Side-chain replacements in an antibody Fv modelled against an ester cyclase

The target is an ester cyclase from the Terrabacteria group.

Target sequence: MSTDDNKRVVSEFVRRCQDQHDLGFADEVFHPRFVNHYRPEGRVIPSGERPASGFQAFYGQLLRAFPDARMEIDEQIAEGDLVSTRKTLRGTHRGELWGLAPTGNTVEFEFIDIFRVADGMLIEHWTSMDLGALKSQLQTPRP

Starting Fv, with each chain numbered sequentially: VH: QVQLQESGPGLVKPSETLSLTCTVSGFIDEDSTFHWVRQAPGKGLEWLGVIYYSGLTSYNTPFTSRLTISVDTSKNQFSLKLSSVTAADTAVYYCARGGSSVIQHWGQGTLVTVSS VL: EIVLTQSPDFQSVTPKEKVTITCRASQSVFGFLHWYQQKPDQSPKLLIKHAKTLESGIPSRFSGSGSGTDFTLTINSLEAEDAATYYCQQFFSSWWTFGQGTKLEIK

Modelled complex:
Amino acid sequence: MSTDDNKRVVSEFVRRCQDQHDLGFADEVFHPRFVNHYRPEGRVIPSGERPASGFQAFYGQLLRAFPDARMEIDEQIAEGDLVSTRKTLRGTHRGELWGLAPTGNTVEFEFIDIFRVADGMLIEHWTSMDLGALKSQLQTPRP
Amino acid sequence: QVQLQESGPGLVKPSETLSLTCTVSGFIDEDSTFHWVRQAPGKGLEWLGVIYYSGLTSYNTPFTSRLTISVDTSKNQFSLKLSSVTAADTAVYYCARGGSSVIQHWGQGTLVTVSS
Amino acid sequence: EIVLTQSPDFQSVTPKEKVTITCRASQSVFGFLHWYQQKPDQSPKLLIKHAKTLESGIPSRFSGSGSGTDFTLTINSLEAEDAATYYCQQFFSSWWTFGQGTKLEIK
């Protein structure tokens, strides 16, 4: 697989699942042996069902909180079987999120993640989310 | 058992808006995608666009300025509006339901003729 | 913007023959290519999904192969009822596109 092909798999996942909200697409691109090295505390859904189920539960929570969410890829680089993506979620806080009632605030927060690609599928994942910025934006009173 | 049925006028005048409704029977879930595909007489299949369960749409590039797809989940219906039609828009119009990558269930199609 | 190019556009065929139809993608679609059959005056019907998997109820004389950019639909012993137009389809880049079609007619 070329690094361009690997980038295309990851960008298609971001476009279909995270930007267009077609969460079912994740079941088609997550490798049967997919491993996510990020497990957010208190937001873990039982693993061991389908490889994509953890992502679908986590991101579904975000979509319920930000039903107008859009995800923009800011930068993408690849080397070997790894793809690093910097991307930004933008939306309006209209649903309950981690115990916080809807604030009506707009949010903009960044993800930087790495996927390993095998056989045209996503097989490993690491992420860093700017949760500090997100929490600050949700705690700021609306004018 | 999923079934789809197109309905709407079979004749539309040039420059007017073509409007079709698709009624879906059977279960609709969050994985569903809803498509419009057309076929001009003697020609191949042309994908027009999709509406995802979320309400977000994606349209084939030539149609982005003229096409609107919408869904009413409380009525199990989705619709197509194509504005400013010409004779080139004469075709059989199919509605279809699929999952994330395949288009699995197709309506029977309805012929729409654009003629003065 | 992935273009699917089928070959041949048209073929006159004889029952019991082995028939091969190809689909070439302008960029890799990995294994995400699907085949449809459309008989005269009928709606399209899904034959094969994900390049190789037969849809339920499809006769075993149909098979699919390929990955990446080059895909093949094979009918191992053609029946008269297989006279139809065949389409490949992909969905990458938010563009659910079809190939131009391959029409098979009985001689």

All structures and effects on binding described here come from calculation, and none has been measured.

Step 1, light-chain G31K, gives a better predicted binder than the starting design. The glycine, in CDR-L1, has no persistent contact with the target, whereas lysine just reaches target E28 and M121. The contact is light, so the benefit may come from placing a positive charge near the acidic E28. This variant becomes the parent, the design on which further replacements are made and against which they are judged.

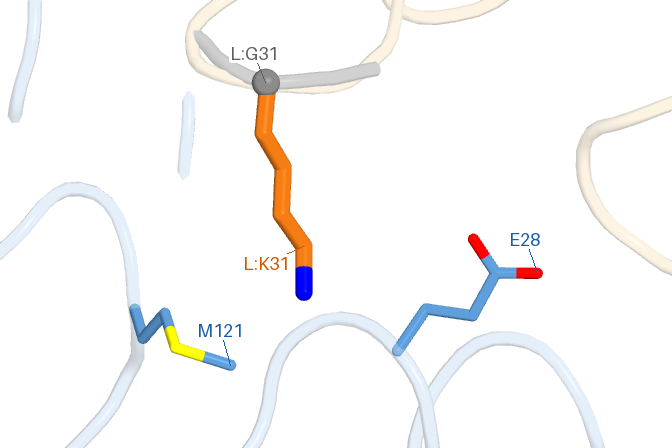
Light-chain G31K beside target E28 and M121, with the old side chain in gray, the new one in orange and target residues in blue. Here and below, any dashes link polar atoms that lie close in one sampled model; some don't hold up in repeat predictions, and the text doesn't count them.

Step 2 makes the replacement F92S in the light chain, and predicted binding is much weaker. In the parent, this CDR-L3 phenylalanine rests against target E12, on a helix. With serine, the model cannot place the antibody reliably, so no new contacts can be described. Loss of the ring's broad nonpolar surface is a plausible cause, and F92 is kept.

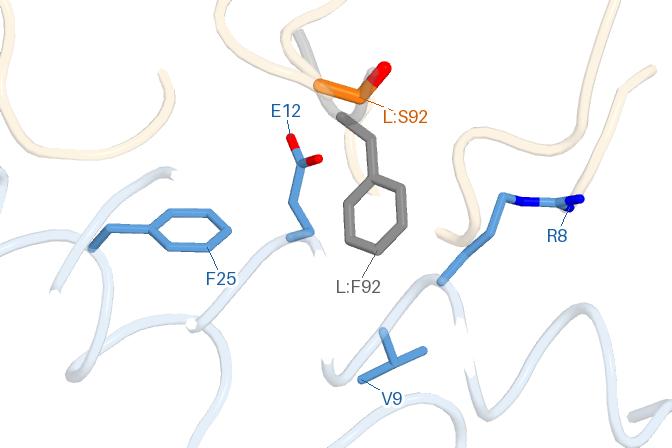
Light-chain F92S with target R8, V9, E12 and F25.

In step 3, heavy-chain D31S and light-chain F92H together are strongly disfavored by the calculation. Heavy-chain D31, in CDR-H1, lies near the like charge of target D22, so serine might be expected to relieve a repulsion. Histidine, meanwhile, puts a smaller, more polar ring where light-chain F92 meets target E12. No dependable complex emerges. Step 2 casts suspicion on the loss of F92, but the two effects cannot be separated, and neither replacement is retained.

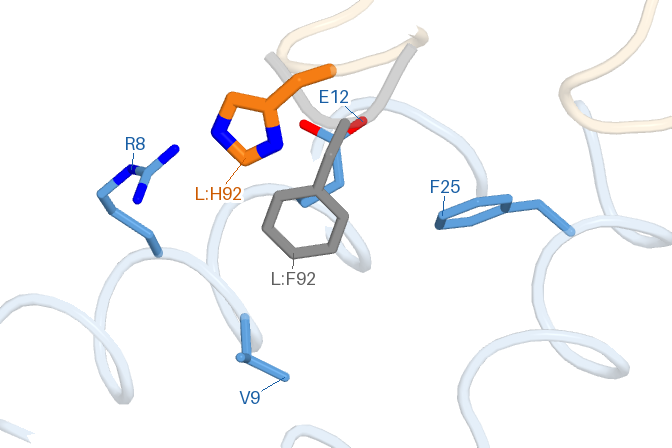
Light-chain F92H, shown with target R8, V9, E12 and F25.

With heavy-chain S54P, in step 4, the antibody is far less likely to bind, by the model. The CDR-H2 serine forms a hydrogen bond to the backbone of target Q20 and lies against target H21. Proline has neither a hydroxyl nor a backbone NH to donate, and it restricts the shape of the loop. Either property could matter, but the variant's position on the target is too uncertain to tell. The parent is unchanged.

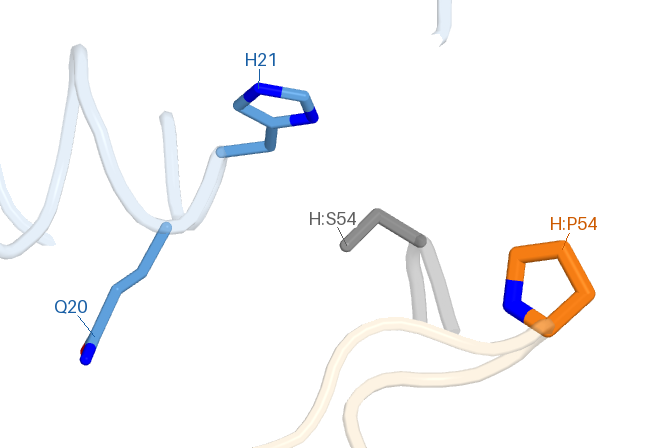
Heavy-chain S54P near target Q20 and H21, with the variant superimposed on the parent's pose.

Light-chain F92W, tested in step 5, is a much poorer predicted binder and is set aside. Tryptophan keeps an aromatic side chain at the position facing target E12, yet the model finds no convincing arrangement for the complex. Aromatic character alone therefore seems insufficient, and the site may depend on the particular size and shape of phenylalanine.

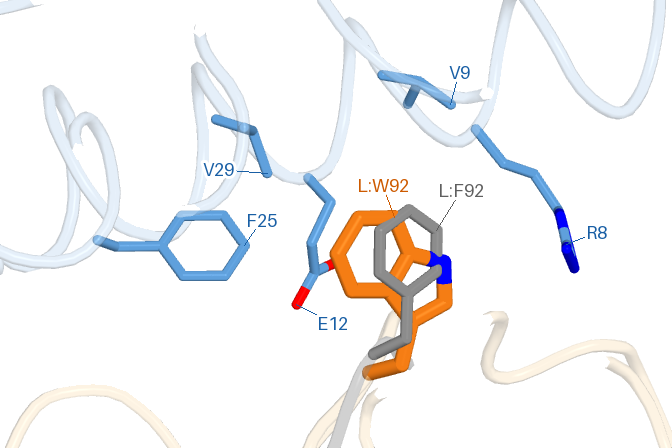
Light-chain F92W among target R8, V9, E12, F25 and V29.

Step 6, light-chain F91Q, leaves predicted binding about the same. This CDR-L3 residue exchanges its ring contact with target F25 for a backbone hydrogen bond to target R16. Elsewhere, heavy-chain S54 gains a hydrogen bond to target H21, and light-chain H50 and S94 gain contacts with target E28 and E12, respectively. Against this, heavy-chain S100 loses its hydrogen bonds to target R16, D22 and F25. The gains and losses appear to cancel, and the replacement is not adopted.

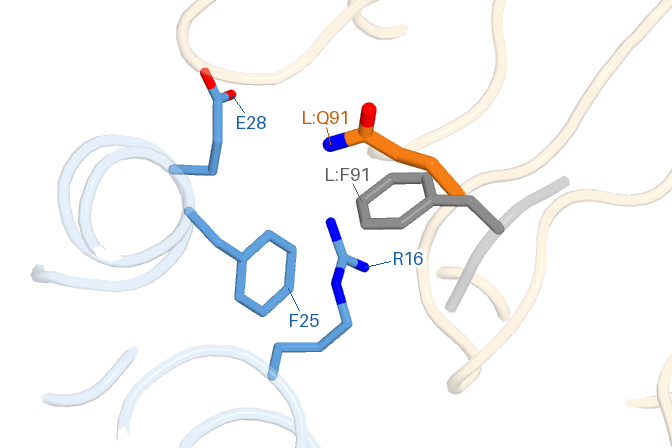
Light-chain F91Q with target R16, F25 and E28.

In step 7, heavy-chain S58D is introduced and the modelled interface improves. Serine at this CDR-H2 position only grazes target Q20, while aspartate forms a salt bridge with target R15. Turning a marginal contact into a complementary charge pair probably accounts for the gain. D58 is carried forward.

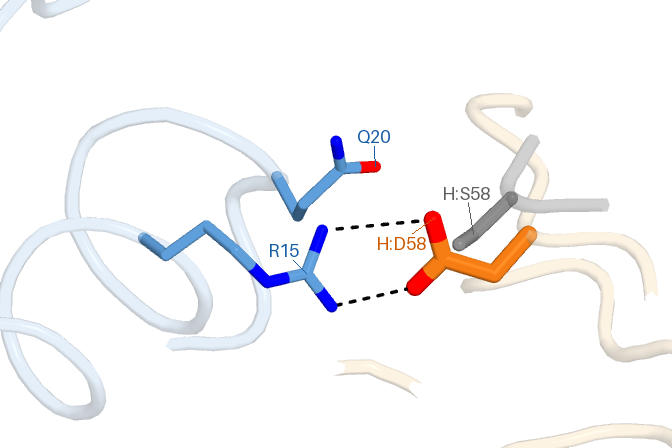
Heavy-chain S58D beside target R15 and Q20.

Heavy-chain Y52D follows in step 8, and predicted binding weakens sharply. The CDR-H2 tyrosine lies across target Q20 and D22, whereas the aspartate variant has no well-defined placement. The replacement removes a large contact surface and would bring a negative charge close to target D22, both likely liabilities. The parent keeps its tyrosine.

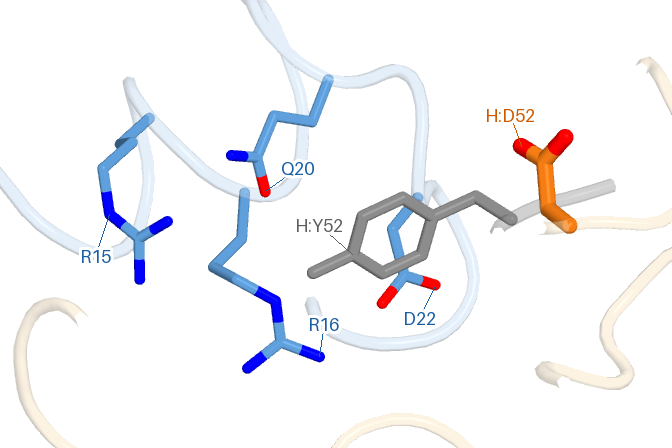
Heavy-chain Y52D with target R15, R16, Q20 and D22.

Step 9 tests light-chain S28E, which the calculation strongly disfavors. Both residues make a hydrogen bond from the CDR-L1 backbone to target R8, but glutamate also presses against target D5, bringing two negative charges together. The backbone hydrogen bond from light-chain S93 to target E12 is lost as well. Repulsion is the likeliest explanation, and the variant is dropped.

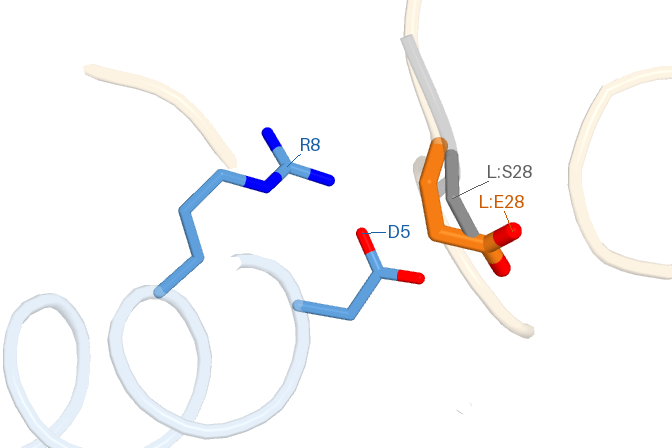
Light-chain S28E next to target D5 and R8.

Heavy-chain L56N, in step 10, makes the antibody more likely to bind, by the model. Leucine in CDR-H2 leans on target Q20 and H21. Asparagine stays against Q20 and adds hydrogen bonds to its backbone and to target R70, while heavy-chain Y52 gains contact with target R16. An amide seems to suit this polar patch better than a hydrocarbon of similar size. N56 joins the parent.

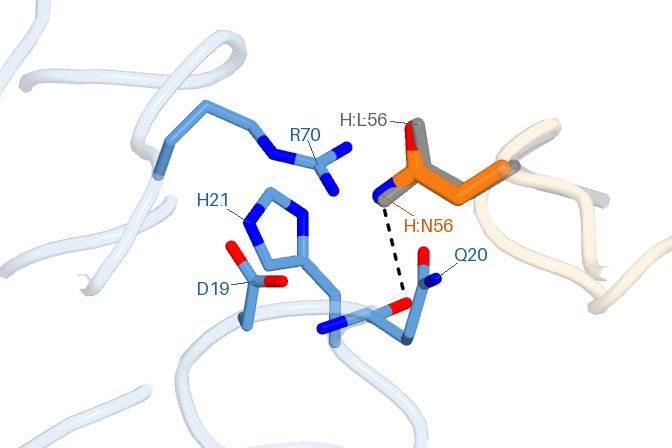
Heavy-chain L56N with target D19, Q20, H21 and R70.

Step 11 combines light-chain S93G and W95S, and predicted binding is stronger. In the parent, S93 only brushes target R8 and E12, whereas glycine makes a backbone hydrogen bond to E12. Neither tryptophan nor serine at light-chain position 95 contacts the target consistently. There are apparent costs, as heavy-chain S100 loses its hydrogen bond to target D22 and heavy-chain D31 approaches the like charge of target D27. The smaller residues may let CDR-L3 settle more comfortably, but neither can be credited alone. Both are carried forward.

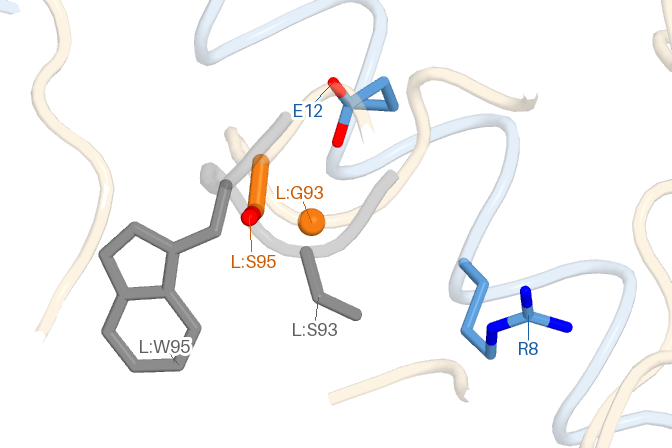
Light-chain S93G and W95S, shown with target R8 and E12.

In step 12, light-chain F32I and F92L are made together, and the modelled interface deteriorates greatly. F32, in CDR-L1, sits against target E28 and V29, which isoleucine scarcely reaches. L92 maintains contact with target E12 and also meets target F25. Heavy-chain S100 and light-chain F91 gain contacts, while heavy-chain T57 loses its backbone hydrogen bond to target Q20. The aliphatic side chains may fit less well than the rings, although the share of each is unknown. Both phenylalanines stay.

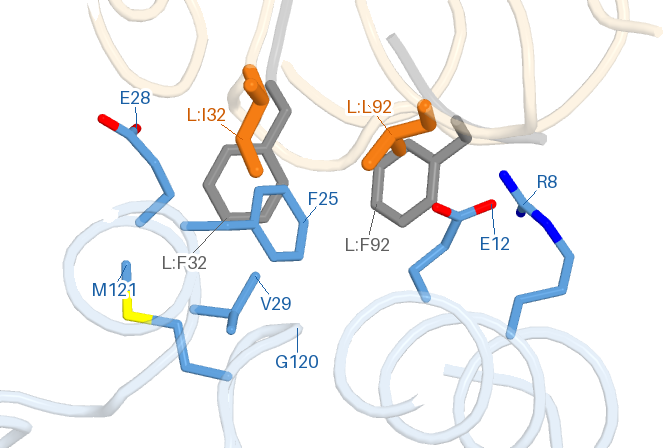
Light-chain F32I and F92L with target residues including E12, F25, E28 and V29.

Step 13, light-chain F91S, is favored by the calculation. The phenylalanine's contact with target F25 gives way to a glancing one between serine and target R16, which does not itself explain the result. Elsewhere, hydrogen bonds from heavy-chain N56 to target R70 and from heavy-chain S100 to target D22, both missing in the parent, return, and light-chain F30 meets target R8. Heavy-chain S101 loses close contact with target E28, and light-chain S94 loses a hydrogen bond to target R15. Since glutamine brought no gain in an earlier parent, a distinctly small residue may be what lets the neighbors adjust. S91 enters the parent.

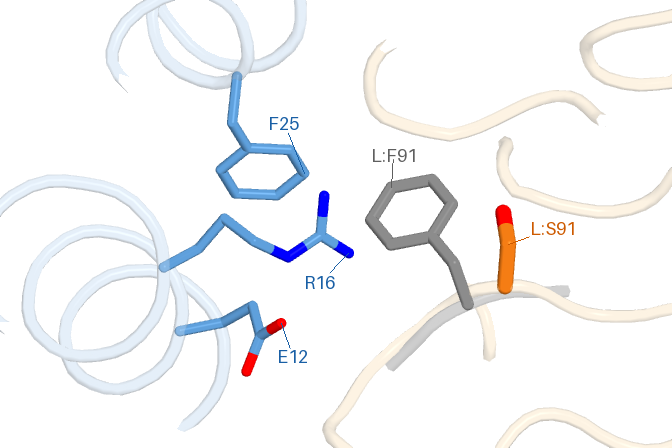
Light-chain F91S near target E12, R16 and F25.

With light-chain S28V, in step 14, predicted binding is essentially unchanged. Valine preserves the backbone hydrogen bond to target R8 and adds contact with target M1 and D5, while light-chain F30 loses its contact with R8. Tolerance of a neutral side chain supports the inference that charge was the difficulty with glutamate here. The parent retains serine.

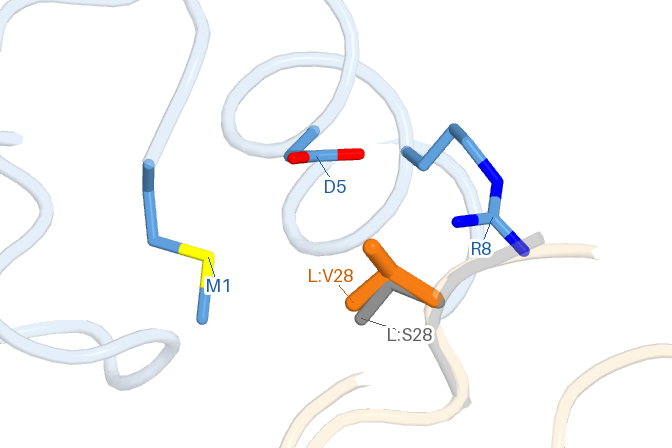
Light-chain S28V with target M1, D5 and R8.

Step 15 introduces heavy-chain S101R and yields a far poorer predicted binder. The CDR-H3 serine donates a hydrogen bond to target E28. Arginine might be expected to pair with that glutamate, but it instead lies against target F25, near the positive charge of target R16. Heavy-chain Y52 loses its hydrogen bond to R16 and its contact with target Q20, and heavy-chain N56 loses its bond to target R70. Bulk and repulsion probably both contribute, and S101 is kept.

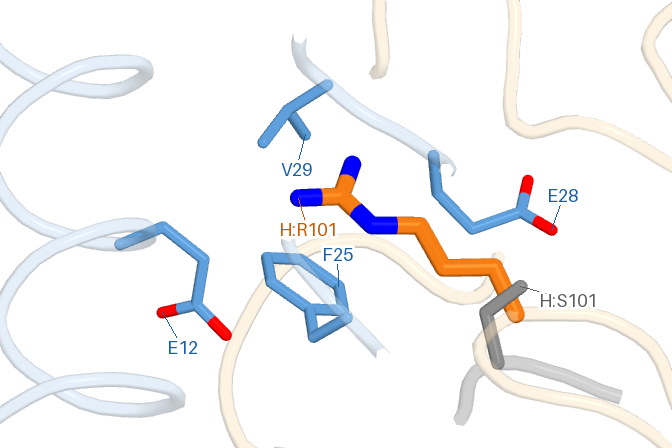
Heavy-chain S101R among target E12, F25, E28 and V29.

In step 16, light-chain F92K makes binding much less likely, according to the model. In this parent the ring contacts both R8 and E12 of the target. Lysine could in principle pair with E12, but it would also lie near R8, and the variant gives no trustworthy complex. As with the other replacements here, loss of the phenyl ring's fit is the simplest reading. The parent stands.

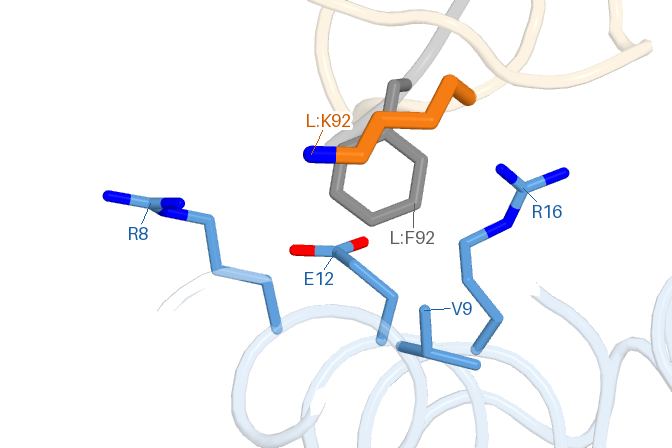
Light-chain F92K with target R8, V9, E12 and R16.

The best design is the product of step 13, which carries heavy-chain L56N and S58D and light-chain G31K, F91S, S93G and W95S. It is a far better predicted binder than the starting Fv, and its interface is modelled with confidence.

Its sequence is: VH: QVQLQESGPGLVKPSETLSLTCTVSGFIDEDSTFHWVRQAPGKGLEWLGVIYYSGNTDYNTPFTSRLTISVDTSKNQFSLKLSSVTAADTAVYYCARGGSSVIQHWGQGTLVTVSS VL: EIVLTQSPDFQSVTPKEKVTITCRASQSVFKFLHWYQQKPDQSPKLLIKHAKTLESGIPSRFSGSGSGTDFTLTINSLEAEDAATYYCQQSFGSSWTFGQGTKLEIK

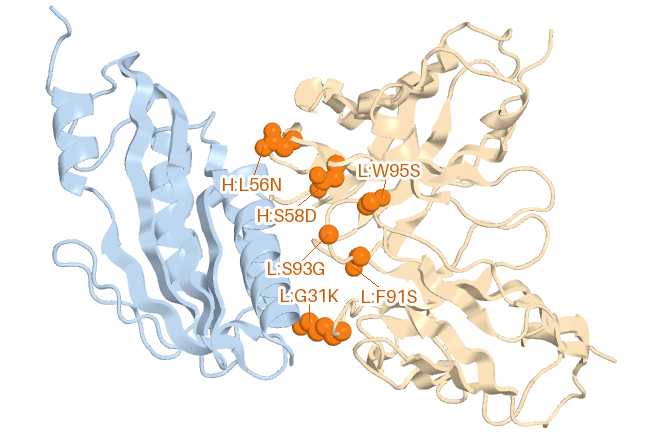
The whole final complex, with the target in pale blue, the antibody in pale orange and side chains that differ from the start as orange spheres.

Against this target, the predictions favor well-fitted aromatic residues surrounded by complementary polar groups. Light-chain position 92 calls for phenylalanine against target R8 and E12, and heavy-chain position 52 for tyrosine rather than aspartate against target R16, Q20 and D22. Light-chain F30 and F32 supply further surface, although F30 is never varied and F32 is varied only in a pair. Among the polar positions, the model prefers an acid at heavy-chain 58 for target R15, an amide at heavy-chain 56 for target Q20 and R70, and lysine at light-chain 31 near target E28. Heavy-chain serines 54, 100 and 101 provide hydrogen bonds at close range, and small residues suit light-chain 91 and, as a pair, 93 and 95.

The predictions argue against exchanging light-chain F92, even for another ring, and against proline at heavy-chain 54. They also disfavor new charges beside like charges on the target, such as glutamate at light-chain 28 near D5 or arginine at heavy-chain 101 near R16. Acidic and basic residues lie close together on this surface, so a charged side chain is expected to help only where its length and direction bring it to the opposite charge.